# Minibinder designs against an ABC-type transport auxiliary lipoprotein domain

Target, an ABC-type transport auxiliary lipoprotein component domain-containing protein from Succinatimonas (possibly one domain of it): MIKFYITLICAILTFGCTSSNEQRYSLVEDLSISAVSENLYKVNLNISGVSDSGGIILQTSEVTVNEALSNRWSFDLGDQLTVLLKDALYKNKVSTDYSFDVLVYRFQGSYLGEAQAAALFVVKNKNDKIILNKDFTAVKDLTKDGYAELVLKLKEAWQDITLKAIDSLP

Starting minibinder, 68 residues: SPPPKGPPSLKELAEFAAENGVDMADILAIFEKLGVVVPEDSYDTPIVMSKETSKRFDEELEKLVENN

Predicted complex (target, then binder):
């Protein structure tokens, strides 16, 4: 009986000690996200400075960034941000005639314990006239340690940017 | 040399410890004191901390360097 428990405990410890700590994160697991919005809006979104490997980006000094190779986006970050933007456009009843060209030039954690997002929005009406050409930023303080909190605060920062851009539309 | 700005990796902290004659075990004890979980296979991965935890870590690291 005692030898059986020791064998079971050793098996549990061995399994737990072989940690493969690659984690994947999603911004779009919220079931309230509208599927209809995907086909209603014209959004071309690009992200500058992201790595091809999909690691979460962290600013580690005033002039350095690192990629977290064990903490990755579950799928293309640009696609995730586009899903969230289209959902916000739909829920705020933004005209489906507008076209959105968005350059995300910051989407990262920082050495200051912050989630940072910044994007340039160029929006045109149905007549191809520019009706918005402005950058928006948002910074959220991390209130907990770890990448899960960073991802949640990055999502909140993106939602703030999105609402600021919508509020700036005519 | 000044301490690395956070979020540091264990690699960066080990380099800092060697440069400043600080025991890496003492740096790891700061993480334990603050309740920061540091995965063992995260040597190059930045250790993400809250704003408050980052501030406290910097303060503790400065004390460690001053007392060394």
């Amino acid at each position: 009986m005692i030898k059986f428990y020791i064998t079971l405990i050793c098996a549990i410890l061995t399994f737990g000690c072989t940690s493969s700590n690659e984690q994947r994160y999603s911004l779009v697991e919220d079931l309230s996200i509208s599927a209809v919005s995907e086909n209603l809006y014209k959004v071309n979104l690009n992200i500058s400075g992201v790595s091809d490997s999909g690691g979460i980006i962290l600013q580690t000094s005033e002039v350095t960034v690192n990629e977290a190779l064990s903490n990755r986006w579950s799928f293309d970050l640009g696609d995730q941000l586009t899903v969230l933007l289209k959902d916000a456009l739909y829920k705020n009843k933004v005209s489906t005639d507008y076209s959105f060209d968005v350059l995300v030039y910051r989407f990262q954690g920082s050495y200051l314990g912050e989630a940072q997002a910044a994007a340039l929005f160029v929006v045109k009406n149905k007549n191809d006239k520019i009706i918005l050409n402005k950058d928006f930023t948002a910074v959220k303080d991390l209130t907990k340690d770890g990448y899960a909190e960073l991802v949640l605060k990055l999502k909140e920062a993106w939602q703030d940017i999105t609402l600021k851009a919508i509020d700036s539309l005519p | 040399s000044p301490p690395p700005k956070g979020p540091p990796s264990l690699k960066e902290l080990a380099e800092f410890a060697a440069e400043n004659g600080v025991d890496m075990a003492d740096i790891l004890a700061i993480f334990e004191k603050l309740g920061v979980v540091v995965p063992e296979d995260s040597y190059d991965t930045p250790i993400v901390m809250s704003k408050e935890t980052s501030k406290r870590f910097d303060e503790e690291l400065e004390k460690l360097v001053e007392n060394n």

The site consisted mostly of target loops and strands. Binder V48 lay against target L58, G146, Y147 and L150, with binder P46 alongside. Binder S50, K51 and T53 met a polar patch carrying target E114, D141 and D145. Binder K5, G6 and P7 gathered around target Y111, while binder D41 reached target N21.

All structures and binding effects were computed with a model, not measured. Each design was made from, and compared with, the best so far, called the baseline. All swaps were in the binder.

## 1. K51->R

K51->R, in helix 3, was expected to reduce affinity. Arginine kept the salt bridges to target E114 and D141 and reached L112, but lysine's packing and its backbone hydrogen bond to target L142 were lost. Positive charge alone was apparently not enough.

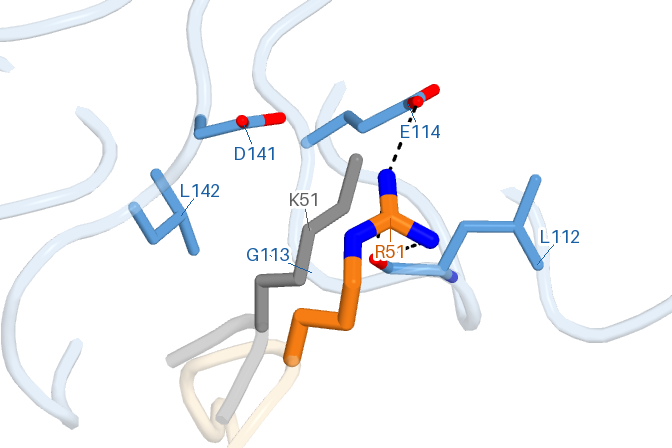
K51->R near target L112, E114, D141 and L142, with the old side chain gray, the new one orange and target residues blue. Dashes in these pictures mark polar contacts in a single prediction; the text counts only contacts that most of the models share.

## 2. S50->W and K51->L

Combining S50->W with K51->L gave a large predicted loss. The binder could not be placed reliably, so its new contacts were unknown. Leucine cannot form lysine's salt bridges, and tryptophan may have crowded target T143 and K144, where the loop serine had rested.

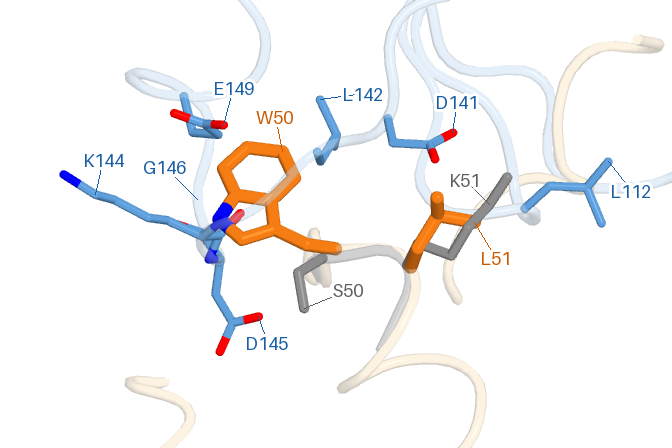
S50->W and K51->L laid onto the earlier pose, near target D141, K144 and D145.

## 3. V48->R

The loop swap V48->R was predicted to diminish binding sharply. No dependable pose emerged. Valine had nestled against target L58, Y147 and L150 while its backbone bonded to G146, and a long, charged side chain probably suited that hydrophobic patch poorly.

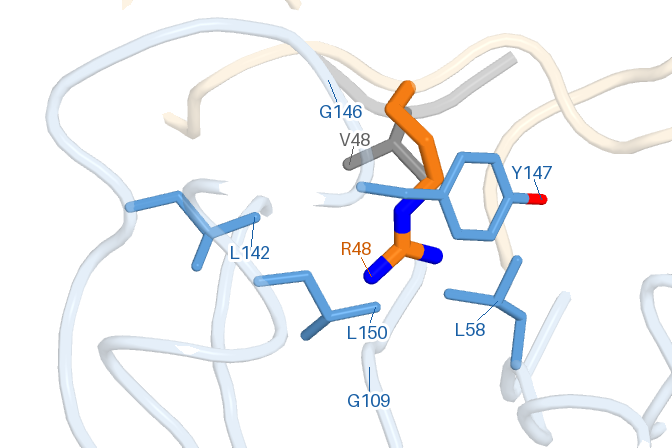
V48->R laid onto the earlier pose, near target L58, G146, Y147 and L150.

## 4. G6->N and P46->K

Predicted binding was reduced by the loop swaps G6->N and P46->K. Glycine had bonded to the backbone of target Y111, and proline had lain against target L58 and N66. Both swaps could alter backbone shape, but the new pose was uncertain and their effects were inseparable.

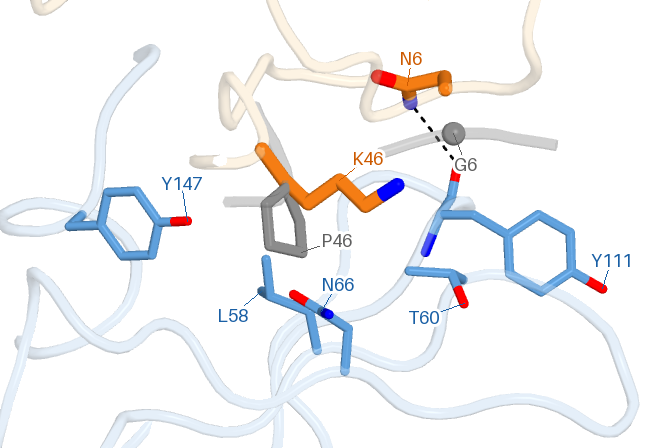
P46->K and G6->N near target L58, N66, Y111 and Y147.

## 5. D41->L and K51->M

D41->L with K51->M was expected to reduce affinity. The binding geometry was unresolved. Two nonpolar side chains had replaced charged ones, presumably sacrificing aspartate's hydrogen bond to target N21 and lysine's salt bridges.

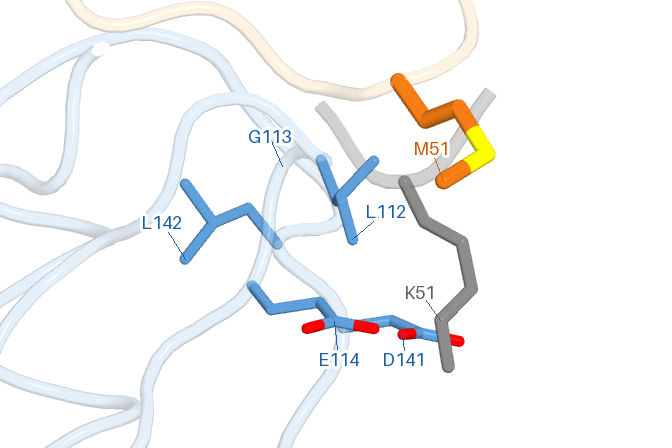
K51->M near target E114, D141 and L142.

## 6. D41->L

D41->L alone brought a predicted loss. The loop aspartate had hydrogen-bonded to the backbone of target N21, whereas leucine found no lasting partner. Binder T45 also left target A68. This suggested that position 41 needed a polar side chain.

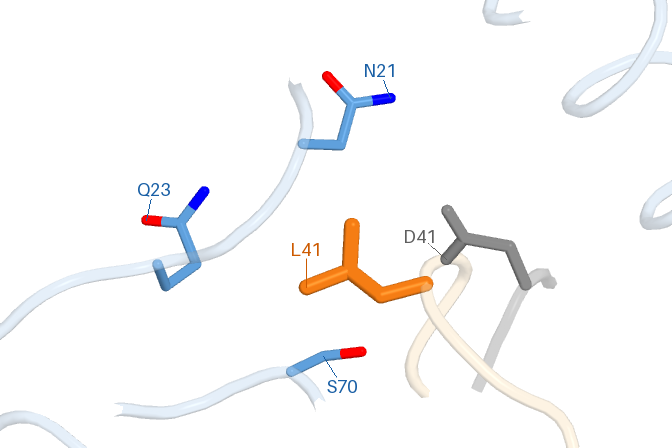
D41->L near target N21, Q23 and S70, with the old binder laid onto the new pose.

## 7. E12->A and S50->E

With E12->A and S50->E, predicted binding was reduced. Position 12, in helix 1, stayed off the interface. Glutamate kept serine's contacts, but binder T53 lost its hold on target D145. Repulsion between glutamate and D145 was plausible, though neither swap was tested alone.

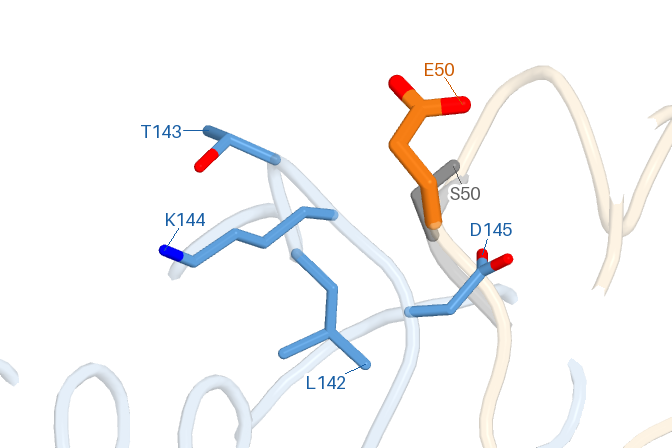
S50->E near target T143, K144 and D145.

## 8. M49->V and S50->F

The adjacent loop swaps M49->V and S50->F were predicted to diminish binding greatly. Methionine had only grazed target G113, L142, K144 and D145. Phenylalanine may have been too bulky for serine's place, but there was no trustworthy pose to confirm this.

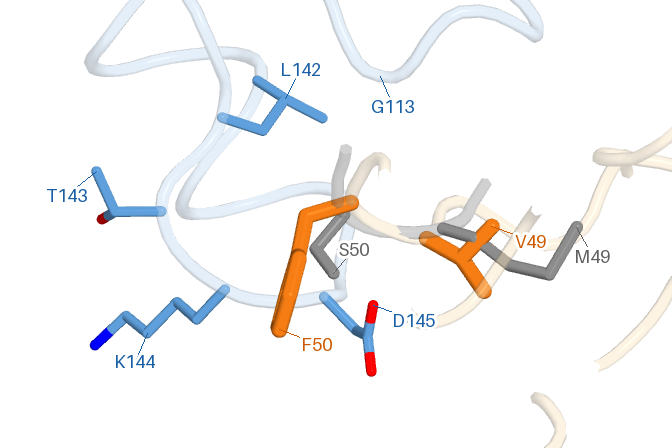
S50->F and M49->V near target G113, L142, K144 and D145.

## 9. A25->E and T53->S

A25->E with T53->S gave a predicted gain, and both entered the baseline. In helix 3, serine kept threonine's hydrogen bond to target D145 without packing against it. Position 25, in helix 2, remained out of steady contact. Elsewhere, binder K5 gained a salt bridge to target E62, and binder P7 eased off target Y111. Neither swap could be credited alone.

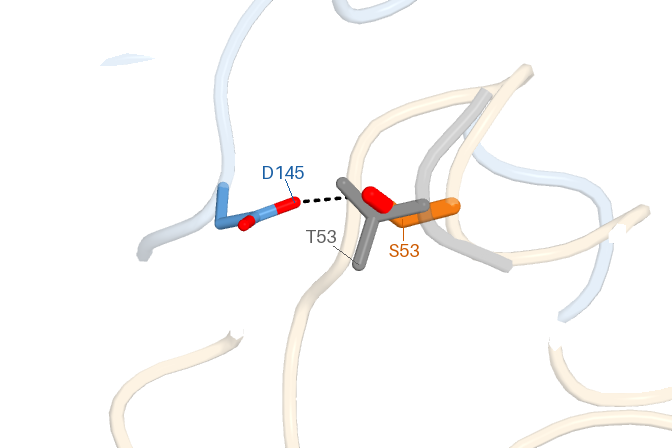
T53->S beside target D145.

## 10. S50->N

S50->N was expected to reduce affinity. Asparagine retained serine's contacts, adding packing with target L142 and a side-chain hydrogen bond to D145, while binder K5 lost its salt bridge. Accommodating the larger residue may have carried a cost elsewhere.

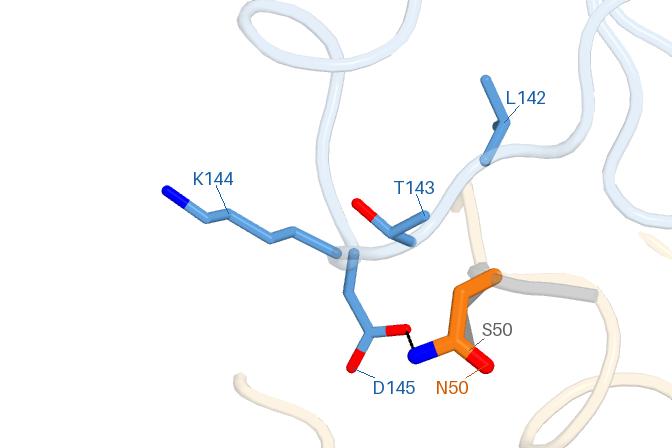
S50->N near target L142, T143, K144 and D145.

## 11. S50->Y

A predicted loss followed S50->Y. Tyrosine spread along target L142 to D145, but binder K51 lost its salt bridge to target E114, and binder K5 let go of target E62 and Y111. The ring seemed to gain contact at other residues' expense.

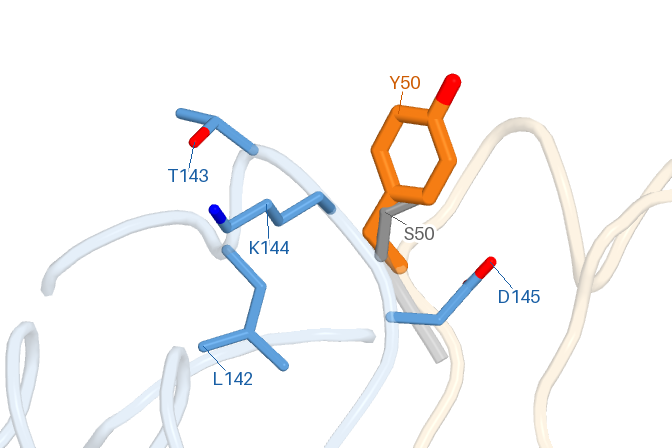
S50->Y near target L142, T143, K144 and D145.

## 12. P46->T

P46->T left predicted binding essentially unchanged, and the baseline kept proline. Threonine preserved the contact with target L58 and the backbone hydrogen bond to Y147, but shed proline's packing with target T60, N66 and A68. Those outer contacts appeared dispensable, as did binder K5's salt bridge, which also disappeared.

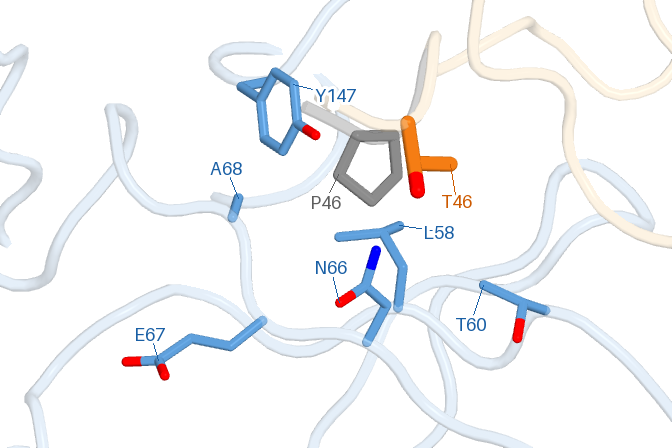
P46->T near target L58, T60, N66, A68 and Y147.

## 13. V48->W

Predicted binding was greatly reduced by V48->W. No reliable placement was found. Tryptophan is hydrophobic but far larger than valine, so this result and the arginine one pointed to limited room among target L58, Y147 and L150.

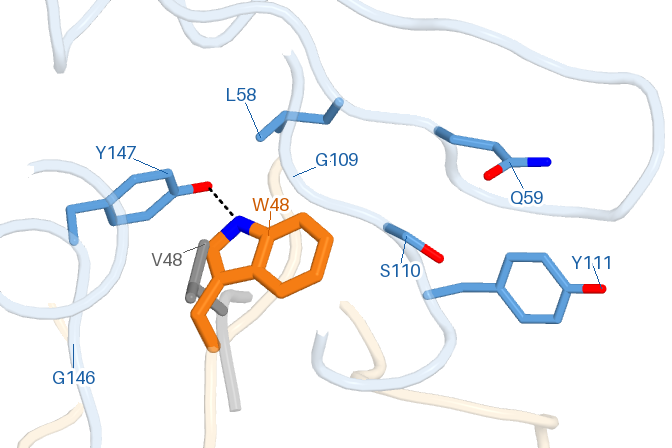
V48->W near target L58, Y111, G146 and Y147.

## 14. V22->L and S50->N

Together, V22->L and S50->N were predicted to diminish binding. Loop position 22 had no stable target partner before or after. Asparagine again added contacts with target L142 and D145 as binder K5's salt bridge broke, and leucine offered no evident rescue.

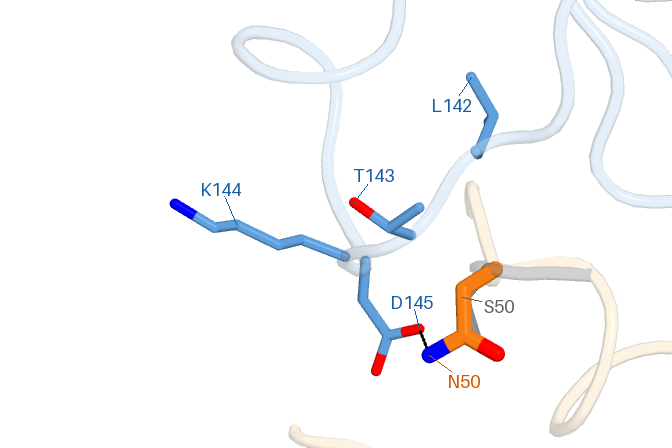
S50->N beside target L142 through D145.

## 15. P7->N

P7->N was expected to enhance affinity and joined the baseline. The loop proline had only brushed target Y111, whereas asparagine lay against it and made a backbone-to-backbone hydrogen bond, possibly using the NH that proline lacks. The pose also shifted: binder D41 engaged target A68, L69 and S70, while binder K5 left target E62 and Y111. The benefit may therefore have extended beyond position 7.

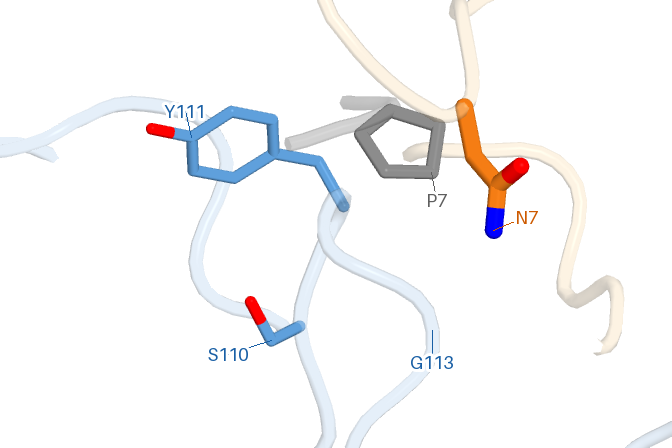
P7->N near target S110, Y111 and G113.

## 16. E15->Q and V38->A

E15->Q in helix 1, paired with V38->A in a loop, produced a predicted loss. Neither position held the target before or after. The pose nevertheless moved, and binder N7 traded target Y111 for the backbones of Q59 and S110. The contacts did not clearly explain the outcome.

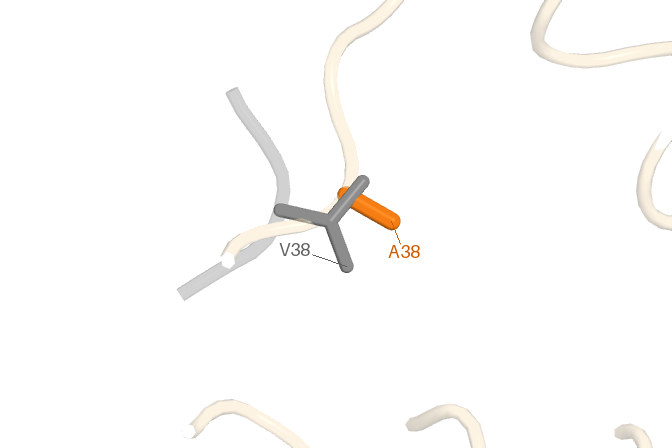
V38->A, with no target residue close enough to be drawn.

## 17. D41->N

D41->N was predicted to boost binding and was carried forward. In a shifted pose, asparagine bonded to the backbone of target N21, replacing aspartate's contacts with A68, L69 and S70. A neutral amide, able to both donate and accept hydrogen bonds, may have suited this spot better. Binder N7 moved its bonding to target Q59 and S110, but design 16 had done that too, so the move alone was an unlikely cause.

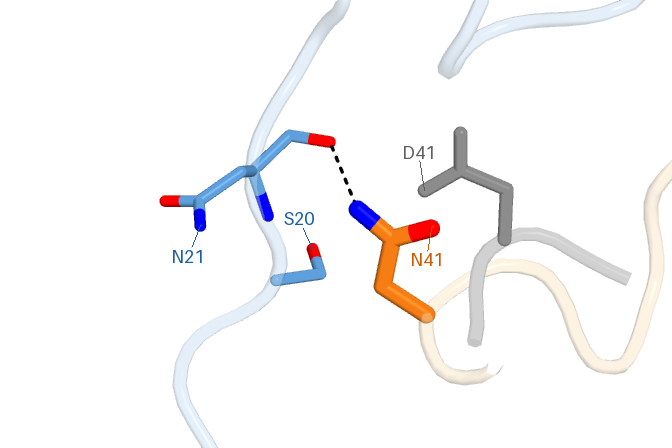
D41->N near target S20 and N21, with the old binder laid onto the new pose.

## 18. S50->F

S50->F on its own caused a large predicted loss. Phenylalanine kept the backbone bond to target D145 and packed more widely than serine, but binder N7 lost its contacts with target Q59, T60 and S110, bonding to Y111 instead. Bulk at position 50 again seemed to disturb the wider fit.

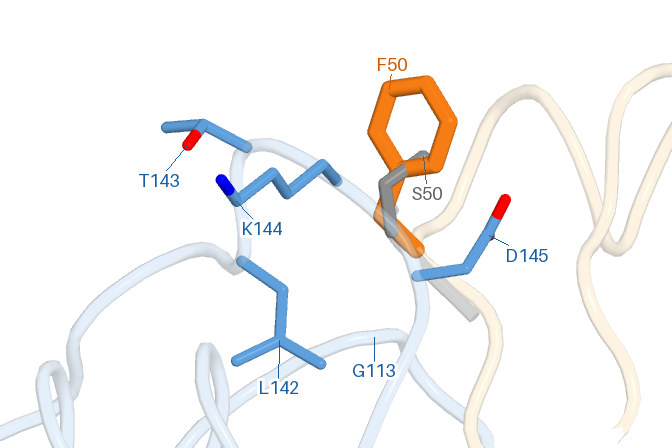
S50->F near target G113, L142, T143, K144 and D145.

## Final design and the target's preferences

Design 17 was the best overall. It carried P7->N, A25->E, D41->N and T53->S, and its predicted binding was greatly improved over the start.

Final sequence: SPPPKGNPSLKELAEFAAENGVDMEDILAIFEKLGVVVPENSYDTPIVMSKESSKRFDEELEKLVENN

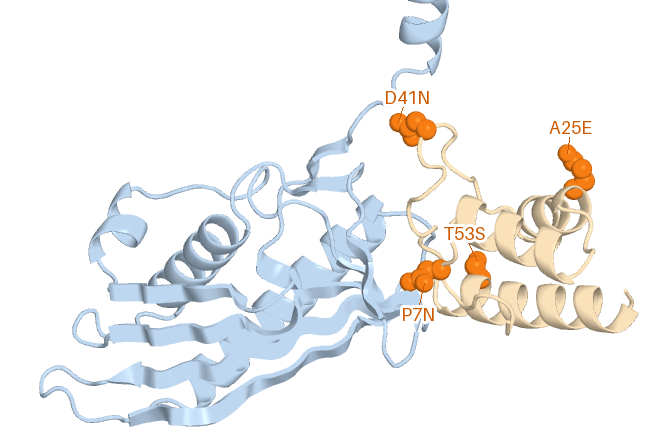
The whole final complex, with the target pale blue, the binder pale orange and side chains that differ from the start as orange spheres.

The predictions favored an interface carried by binder positions 48, 50 and 51: a compact hydrophobic valine against target L58, Y147 and L150, a small serine along target T143 to D145, and a lysine bridging target E114 and D141. Around these, they favored asparagines at binder positions 7 and 41, both bonding to target backbone. Serine or threonine at 53 supplied a hydroxyl for target D145, and position 46 accepted proline or threonine.

The predictions argued against bulky residues at 48, leucine at 41 and replacing the lysine at 51, even with arginine. They also argued against enlarging position 50, where every design that did so was expected to reduce affinity, even when the new side chain touched more of the target.